A nanobody against a Pseudomonas DUF3077 domain-containing protein

The surface this nanobody covers is a largely helical face of a small DUF3077 domain-containing protein from Pseudomonas, where aromatic, polar and acidic side chains lie close together. All structures and binding outcomes here come from computation rather than measurement.

Target sequence: MPPLSLPDRLPEPHSREDALVTLYSILQSATATAYENADNLTGLNRKVAMGVVHLIEMAQMWIDSVLEKQAIDLTD

Starting nanobody: QVQLQESGGGLVQAGGSLRLSCAASGSSEPIKNWGWYRQAPGKQREFVAISVKKRPLYAGSVKGRFTISRDNAKNTVYLQMNSLEPEDTAVYYCNVFHGHKEYWGQGTQVTVSA

Structure prediction before any mutation:
Amino acid sequence: MPPLSLPDRLPEPHSREDALVTLYSILQSATATAYENADNLTGLNRKVAMGVVHLIEMAQMWIDSVLEKQAIDLTD
Amino acid sequence: QVQLQESGGGLVQAGGSLRLSCAASGSSEPIKNWGWYRQAPGKQREFVAISVKKRPLYAGSVKGRFTISRDNAKNTVYLQMNSLEPEDTAVYYCNVFHGHKEYWGQGTQVTVSA
């Protein structure tokens, strides 16, 4: 996957749902990046780095929950 | 260590259909987080469809025309693309999140001519 670079401005999302899925994707990439960093460390340094991974994972769990509720609510 | 193999891209006239496939190998546990993304020249990669649990989610621009599905026995995800438009022209990427890691396919070109 090509590396992510920061744009000068964020693109305008087409909908609230599009924005949430964008966050979902960002959090997956962030988890993977943070985990790779932690996986290269040992001892206390690894434990600290895994703390960041866990924070990102908690944010991911919140987004996953919101997306699942939104999918259910959009169907009749 | 997951490896992804995409297929099904090509050239099609507007109004036509294509089905993309992405087969995953190297995982003994079921993959639960699949997605399709696309990137047109000069644009940022955008979400197309994701399959997380019960129901898929689609980008507004493809809803009603594209369908994501999966075959767990073959460890494969599909994207059925109907009523294709020139604006759908892009490289389409399969994405998997598994075991704290993110995996991307090599991409498959979809070109829709007027």

Residues are numbered sequentially along each chain, not by an antibody scheme. Each round mutates the incumbent, the best nanobody so far.

Q: Is Tyr58→His/Phe97→Trp a predicted upgrade over the starting design?

A: No, it's a predicted downgrade. Tyr58 in CDR2 only grazes the target's Glu17, while Phe97 in CDR3 rests against the target's Gln28 and Thr31. The mutant cannot be placed reliably on the target. Tryptophan may be too bulky here, but the two effects cannot be separated.

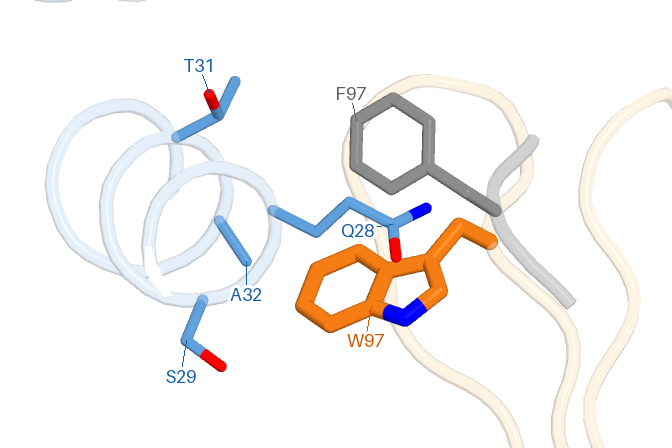
Phe97→Trp beside the target's Gln28, Ser29, Thr31 and Ala32, with the old side chain gray, the new one orange and target residues blue. The close-ups each come from a single predicted structure, whose polar contacts are dashed; only those that persist from model to model count as bonds in the text.

Q: Can Lys101→Pro/Glu102→Asn be regarded as beneficial for modelled engagement of the target?

A: No, it is predicted to be detrimental. In CDR3, Lys101 brushes the target's Ala32 and Tyr35, and Glu102 packs against and hydrogen-bonds to its Ser29. No dependable binding arrangement emerges for the mutant. Proline could distort the loop, or the shorter asparagine could fall short of the serine.

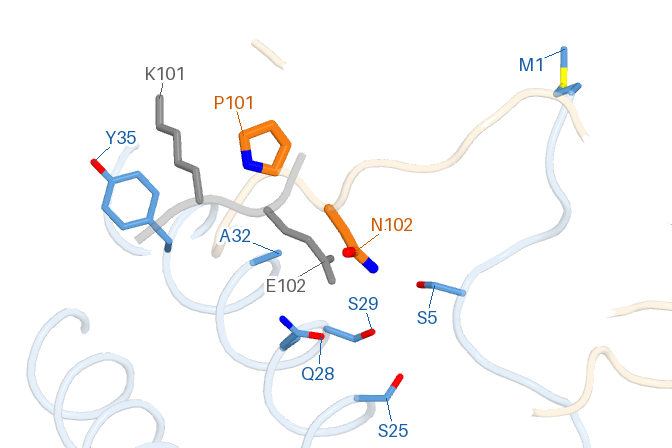
Lys101→Pro/Glu102→Asn near the target's Gln28, Ser29, Ala32 and Tyr35.

Q: His100→Arg would impair predicted recognition of the target. True?

A: Not true; recognition is expected to improve. His100 in CDR3 lies against the target's Tyr35 and hydrogen-bonds to its Glu57. Arginine keeps Tyr35, adds packing with the target's Thr31 and Val53, and forms a salt bridge with Glu57. A long chain with a positive tip seems to suit a patch that combines nonpolar surface with an acid. This design becomes the incumbent.

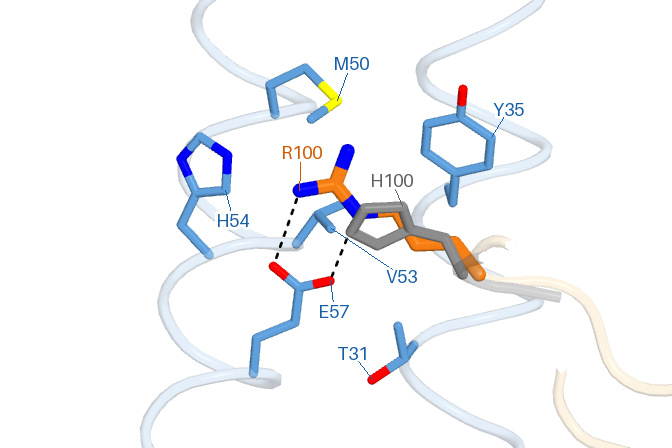
His100→Arg among the target's Thr31, Tyr35, Val53 and Glu57.

Q: Does Ile50→Tyr strengthen or weaken the modelled complex?

A: It does neither, by the prediction. Ile50 in CDR2 touches the target's Tyr24. Tyrosine also reaches the target's Ser25 and Gln28, hydrogen-bonding to the serine. The binder's Arg55 and Leu57 gain contacts too, but its Tyr37 loses Ser25. More contacts need not mean a better design, and Ile50 stays.

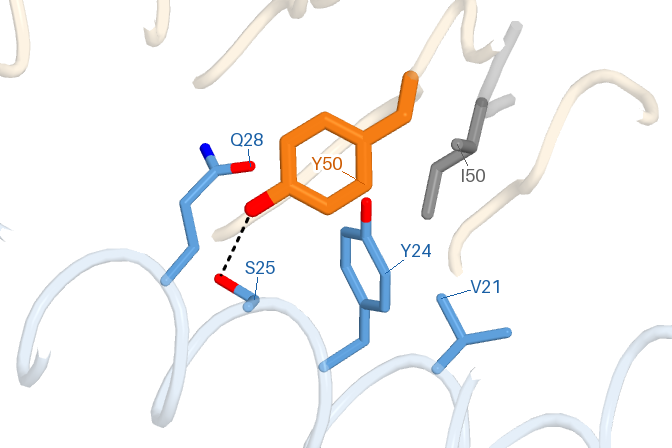
Ile50→Tyr facing the target's Val21, Tyr24, Ser25 and Gln28.

Q: Is Arg100→Met an upgrade over the incumbent for predicted binding?

A: No, it's a computed downgrade. Methionine still lies against the target's Tyr35 and Glu57, but gives up Thr31, Val53 and the salt bridge. A new bridge from the binder's Lys53 to the target's Asp64 does not compensate. Length without charge appears insufficient, so arginine remains.

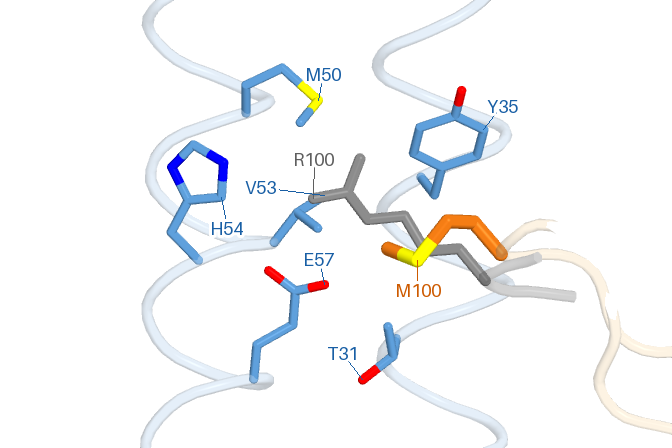
Arg100→Met with the target's Thr31, Tyr35, Val53 and Glu57.

Q: Can Gly99→Ile be expected to benefit engagement of the target?

A: No, it is inconsequential in the model. Gly99 in CDR3 skims the target's Tyr35, and isoleucine finds no lasting partner, while the binder's Trp104 loses the target's Met1. The added side chain probably points away from the interface. The incumbent stands.

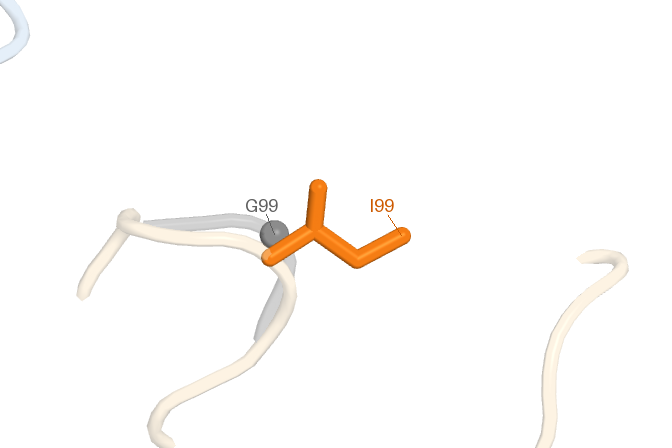
Gly99→Ile, with no target residue close enough to draw.

Q: Asn33→Phe/Lys101→Phe would impair modelled recognition of the target. True?

A: True, recognition is predicted to be severely impaired. Asn33 in CDR1 sits at the edge of the target's Tyr24 and Gln28, and Lys101 at the edge of its Ala32 and Tyr35. With both replaced, the model finds no trustworthy placement. Two large rings may crowd these sites, though this round cannot divide the blame.

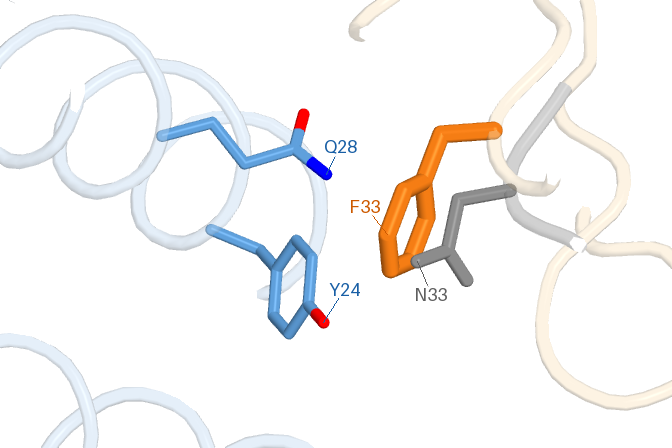
Asn33→Phe next to the target's Tyr24 and Gln28.

Q: Is Val52→Pro/Phe97→Val predicted to strengthen or weaken the complex?

A: It weakens the modelled complex. Val52 in CDR2 has a faint contact with the target's Tyr24, which proline does not maintain. Valine at 97 keeps the target's Gln28 but loses Thr31, and the binder's Leu57 leaves the target's Leu67. Despite gains elsewhere, the smaller side chain, the proline's rigid backbone or both seem costly.

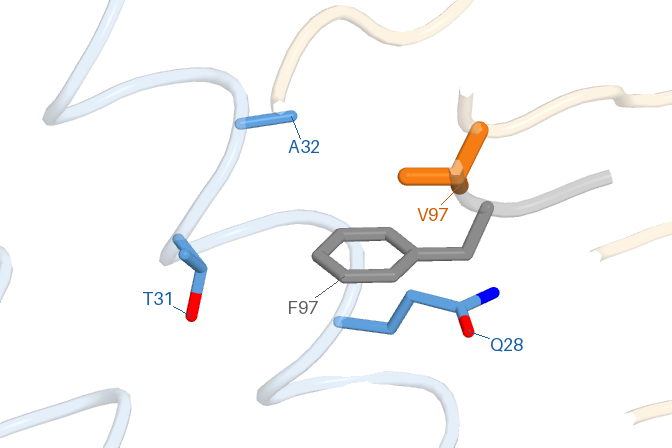
Phe97→Val by the target's Gln28, Thr31 and Ala32.

Q: Is Asn33→Leu a predicted upgrade over the incumbent?

A: No, it's an expected downgrade. Leucine makes fuller contact with the target's Tyr24 than asparagine does, but the binder's Ile50 loses that same ring. Leucine also cannot hydrogen-bond through its side chain, which may matter beside the target's Gln28.

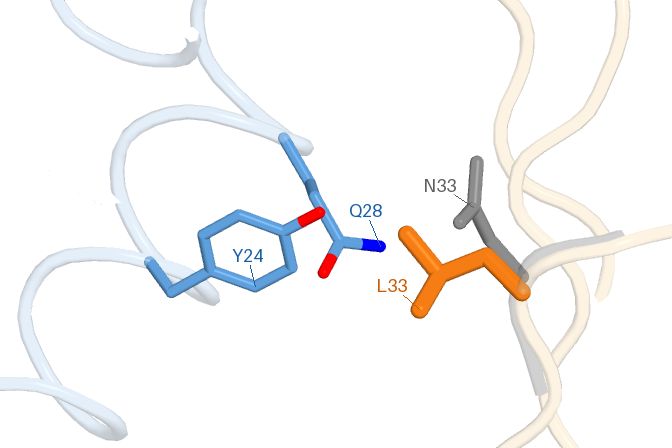
Asn33→Leu alongside the target's Tyr24 and Gln28.

Q: Can Arg100→Gly be regarded as beneficial for predicted engagement?

A: No, it is computed to be highly detrimental. Glycine removes the side chain that spans the target's Thr31, Tyr35 and Val53 and pairs with its Glu57, and the binding arrangement becomes uncertain. Methionine, which retains some packing, costs less, suggesting that both bulk and charge count.

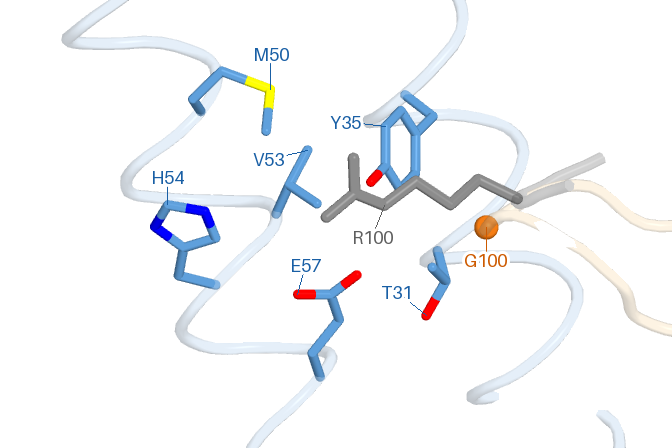
Arg100→Gly opposite the target's Thr31, Tyr35, Val53 and Glu57.

Q: Lys101→Leu would impair computed recognition of the target. True?

A: True, predicted recognition suffers. Leucine settles against the target's Tyr35 and Glu36, where lysine has only glancing contact with Ala32 and Tyr35, and the binder's Asn33, Phe47 and Ile50 gain contacts. These gains do not explain the result. Losing a positive charge near target acids might.

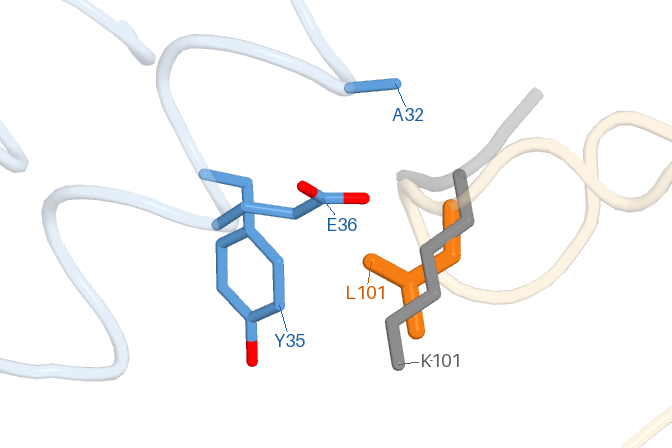
Lys101→Leu near the target's Ala32, Tyr35 and Glu36.

Q: Does Ile50→Lys/Phe97→Tyr strengthen or weaken the predicted complex?

A: Neither, according to the model. Lys50 keeps the target's Tyr24 and adds a hydrogen bond to its Gln28. Tyr97 preserves phenylalanine's packing with Gln28 and Thr31 and extends to the target's Ala32. The binder's Phe47 replaces its Tyr37 against the target's Ser25. The pair seems tolerated but is not kept.

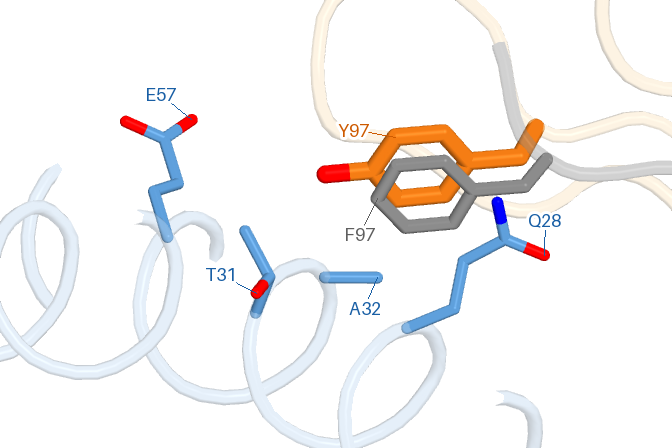
Phe97→Tyr with the target's Gln28, Thr31, Ala32 and Glu57.

Q: Is Lys101→Phe on its own an upgrade for predicted binding?

A: No, it's a modelled downgrade. The ring packs against the target's Tyr35, but, as with leucine, nonpolar contact appears a poor trade for charge. The decline is milder than with Asn33→Phe included, suggesting that Phe33 adds harm of its own.

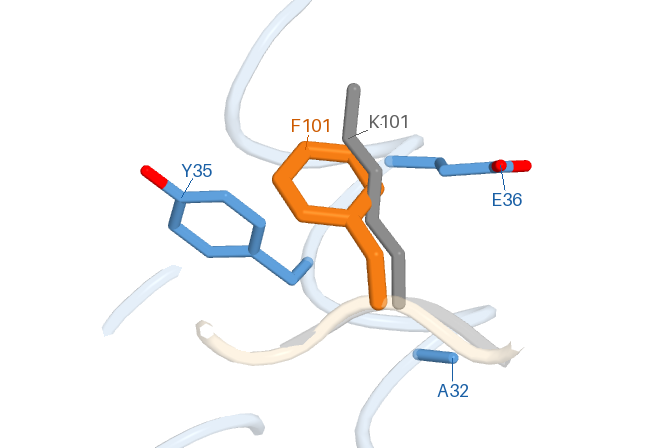
Lys101→Phe beside the target's Ala32, Tyr35 and Glu36.

Q: Can Glu29→Asp be expected to benefit engagement of the target?

A: No, the prediction finds it inconsequential. Neither acid at this CDR1 position holds a contact with the target, so shortening the side chain while keeping its charge plausibly changes little. Glu29 stays.

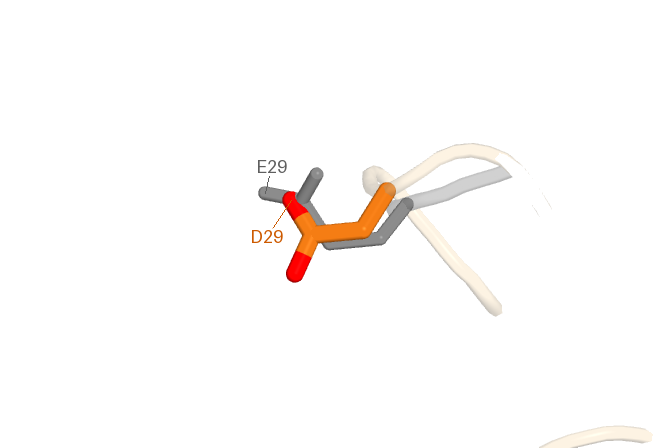
Glu29→Asp, with no target residue within drawing distance.

Q: Val52→Arg/Lys101→Arg would impair predicted recognition of the target. True?

A: Not true; modelled recognition improves. Both original residues make only marginal contact. Arg52 now lies along the target's Tyr24 and forms salt bridges with its Asp64 and Glu68, while Arg101 lies along the target's Tyr35 and bridges to its Asp39. Each pairs a tyrosine contact with charge complementarity, though neither can be credited alone. Both carry forward with Arg100.

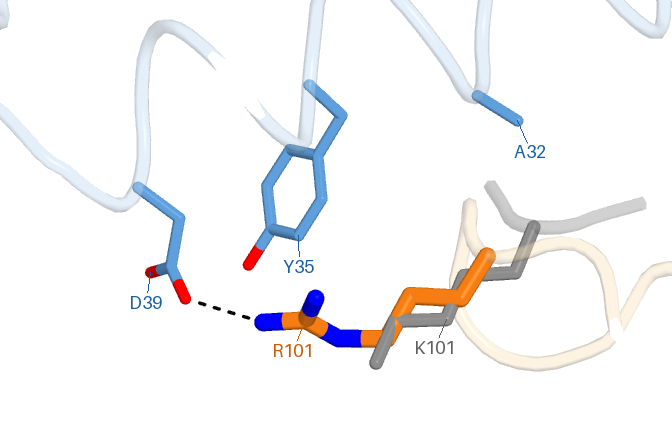
Lys101→Arg by the target's Ala32, Tyr35 and Asp39.

Q: Does Trp34→Met strengthen or weaken the modelled complex?

A: It is predicted to strengthen it. Neither side chain at this CDR1 position steadily touches the target. However, the binder's Asn33 gains hydrogen bonds to the target's Tyr24 and Gln28, and its Asn95 gains one to Gln28, while its Gln44 and Ile50 lose packing. The effect is presumably indirect, perhaps through repacking inside the nanobody. The mutation is kept.

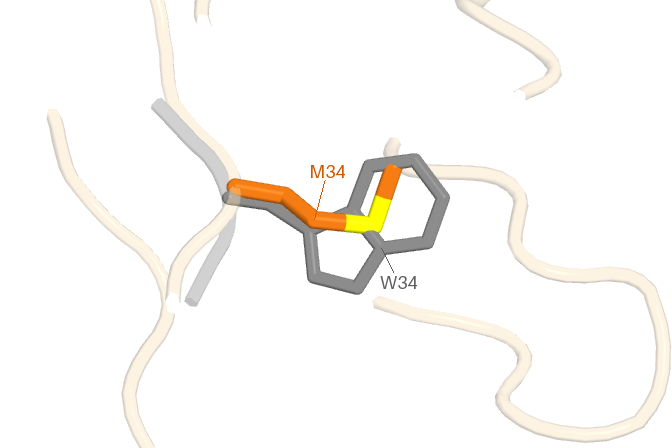
Trp34→Met, with no target residue near enough to show.

The best design overall carries Trp34→Met/Val52→Arg/His100→Arg/Lys101→Arg. Its predicted binding is far better than the starting design's, and its interface is modelled with confidence.

Final nanobody: QVQLQESGGGLVQAGGSLRLSCAASGSSEPIKNMGWYRQAPGKQREFVAISRKKRPLYAGSVKGRFTISRDNAKNTVYLQMNSLEPEDTAVYYCNVFHGRREYWGQGTQVTVSA

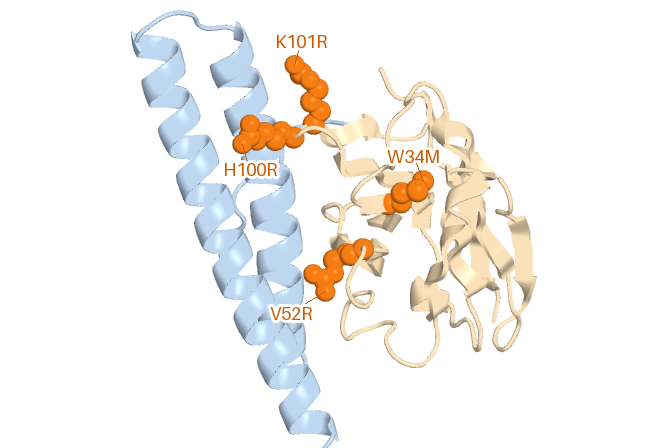
The final complex, with the target pale blue, the binder pale orange and side chains that differ from the start as orange spheres.

The predictions favor long, positive side chains that pack against the target's tyrosines and reach its acids. The best supported is the binder's Arg100, between the target's Tyr35 and Glu57. Arg52 and Arg101, supported as a pair, reach the target's Asp64 and Asp39. Binder position 97 appears to suit phenylalanine or tyrosine over the target's Gln28 and Thr31, and methionine is preferred to tryptophan at 34. In the final model, the binder's Asn33, Asn95 and Glu102 supply hydrogen bonds along the target's Tyr24, Gln28 and Ser29, its Phe47 and Leu57 cover the target's Val21, and its Arg55 and Lys63 pair with the target's Glu17.

The same predictions argue against methionine or glycine at binder position 100 and against large nonpolar residues at 33 or 101. Prolines at 52 and 101 look risky, though each comes with a second mutation. The replacements tried at 29, 50 and 99 offer no predicted gain.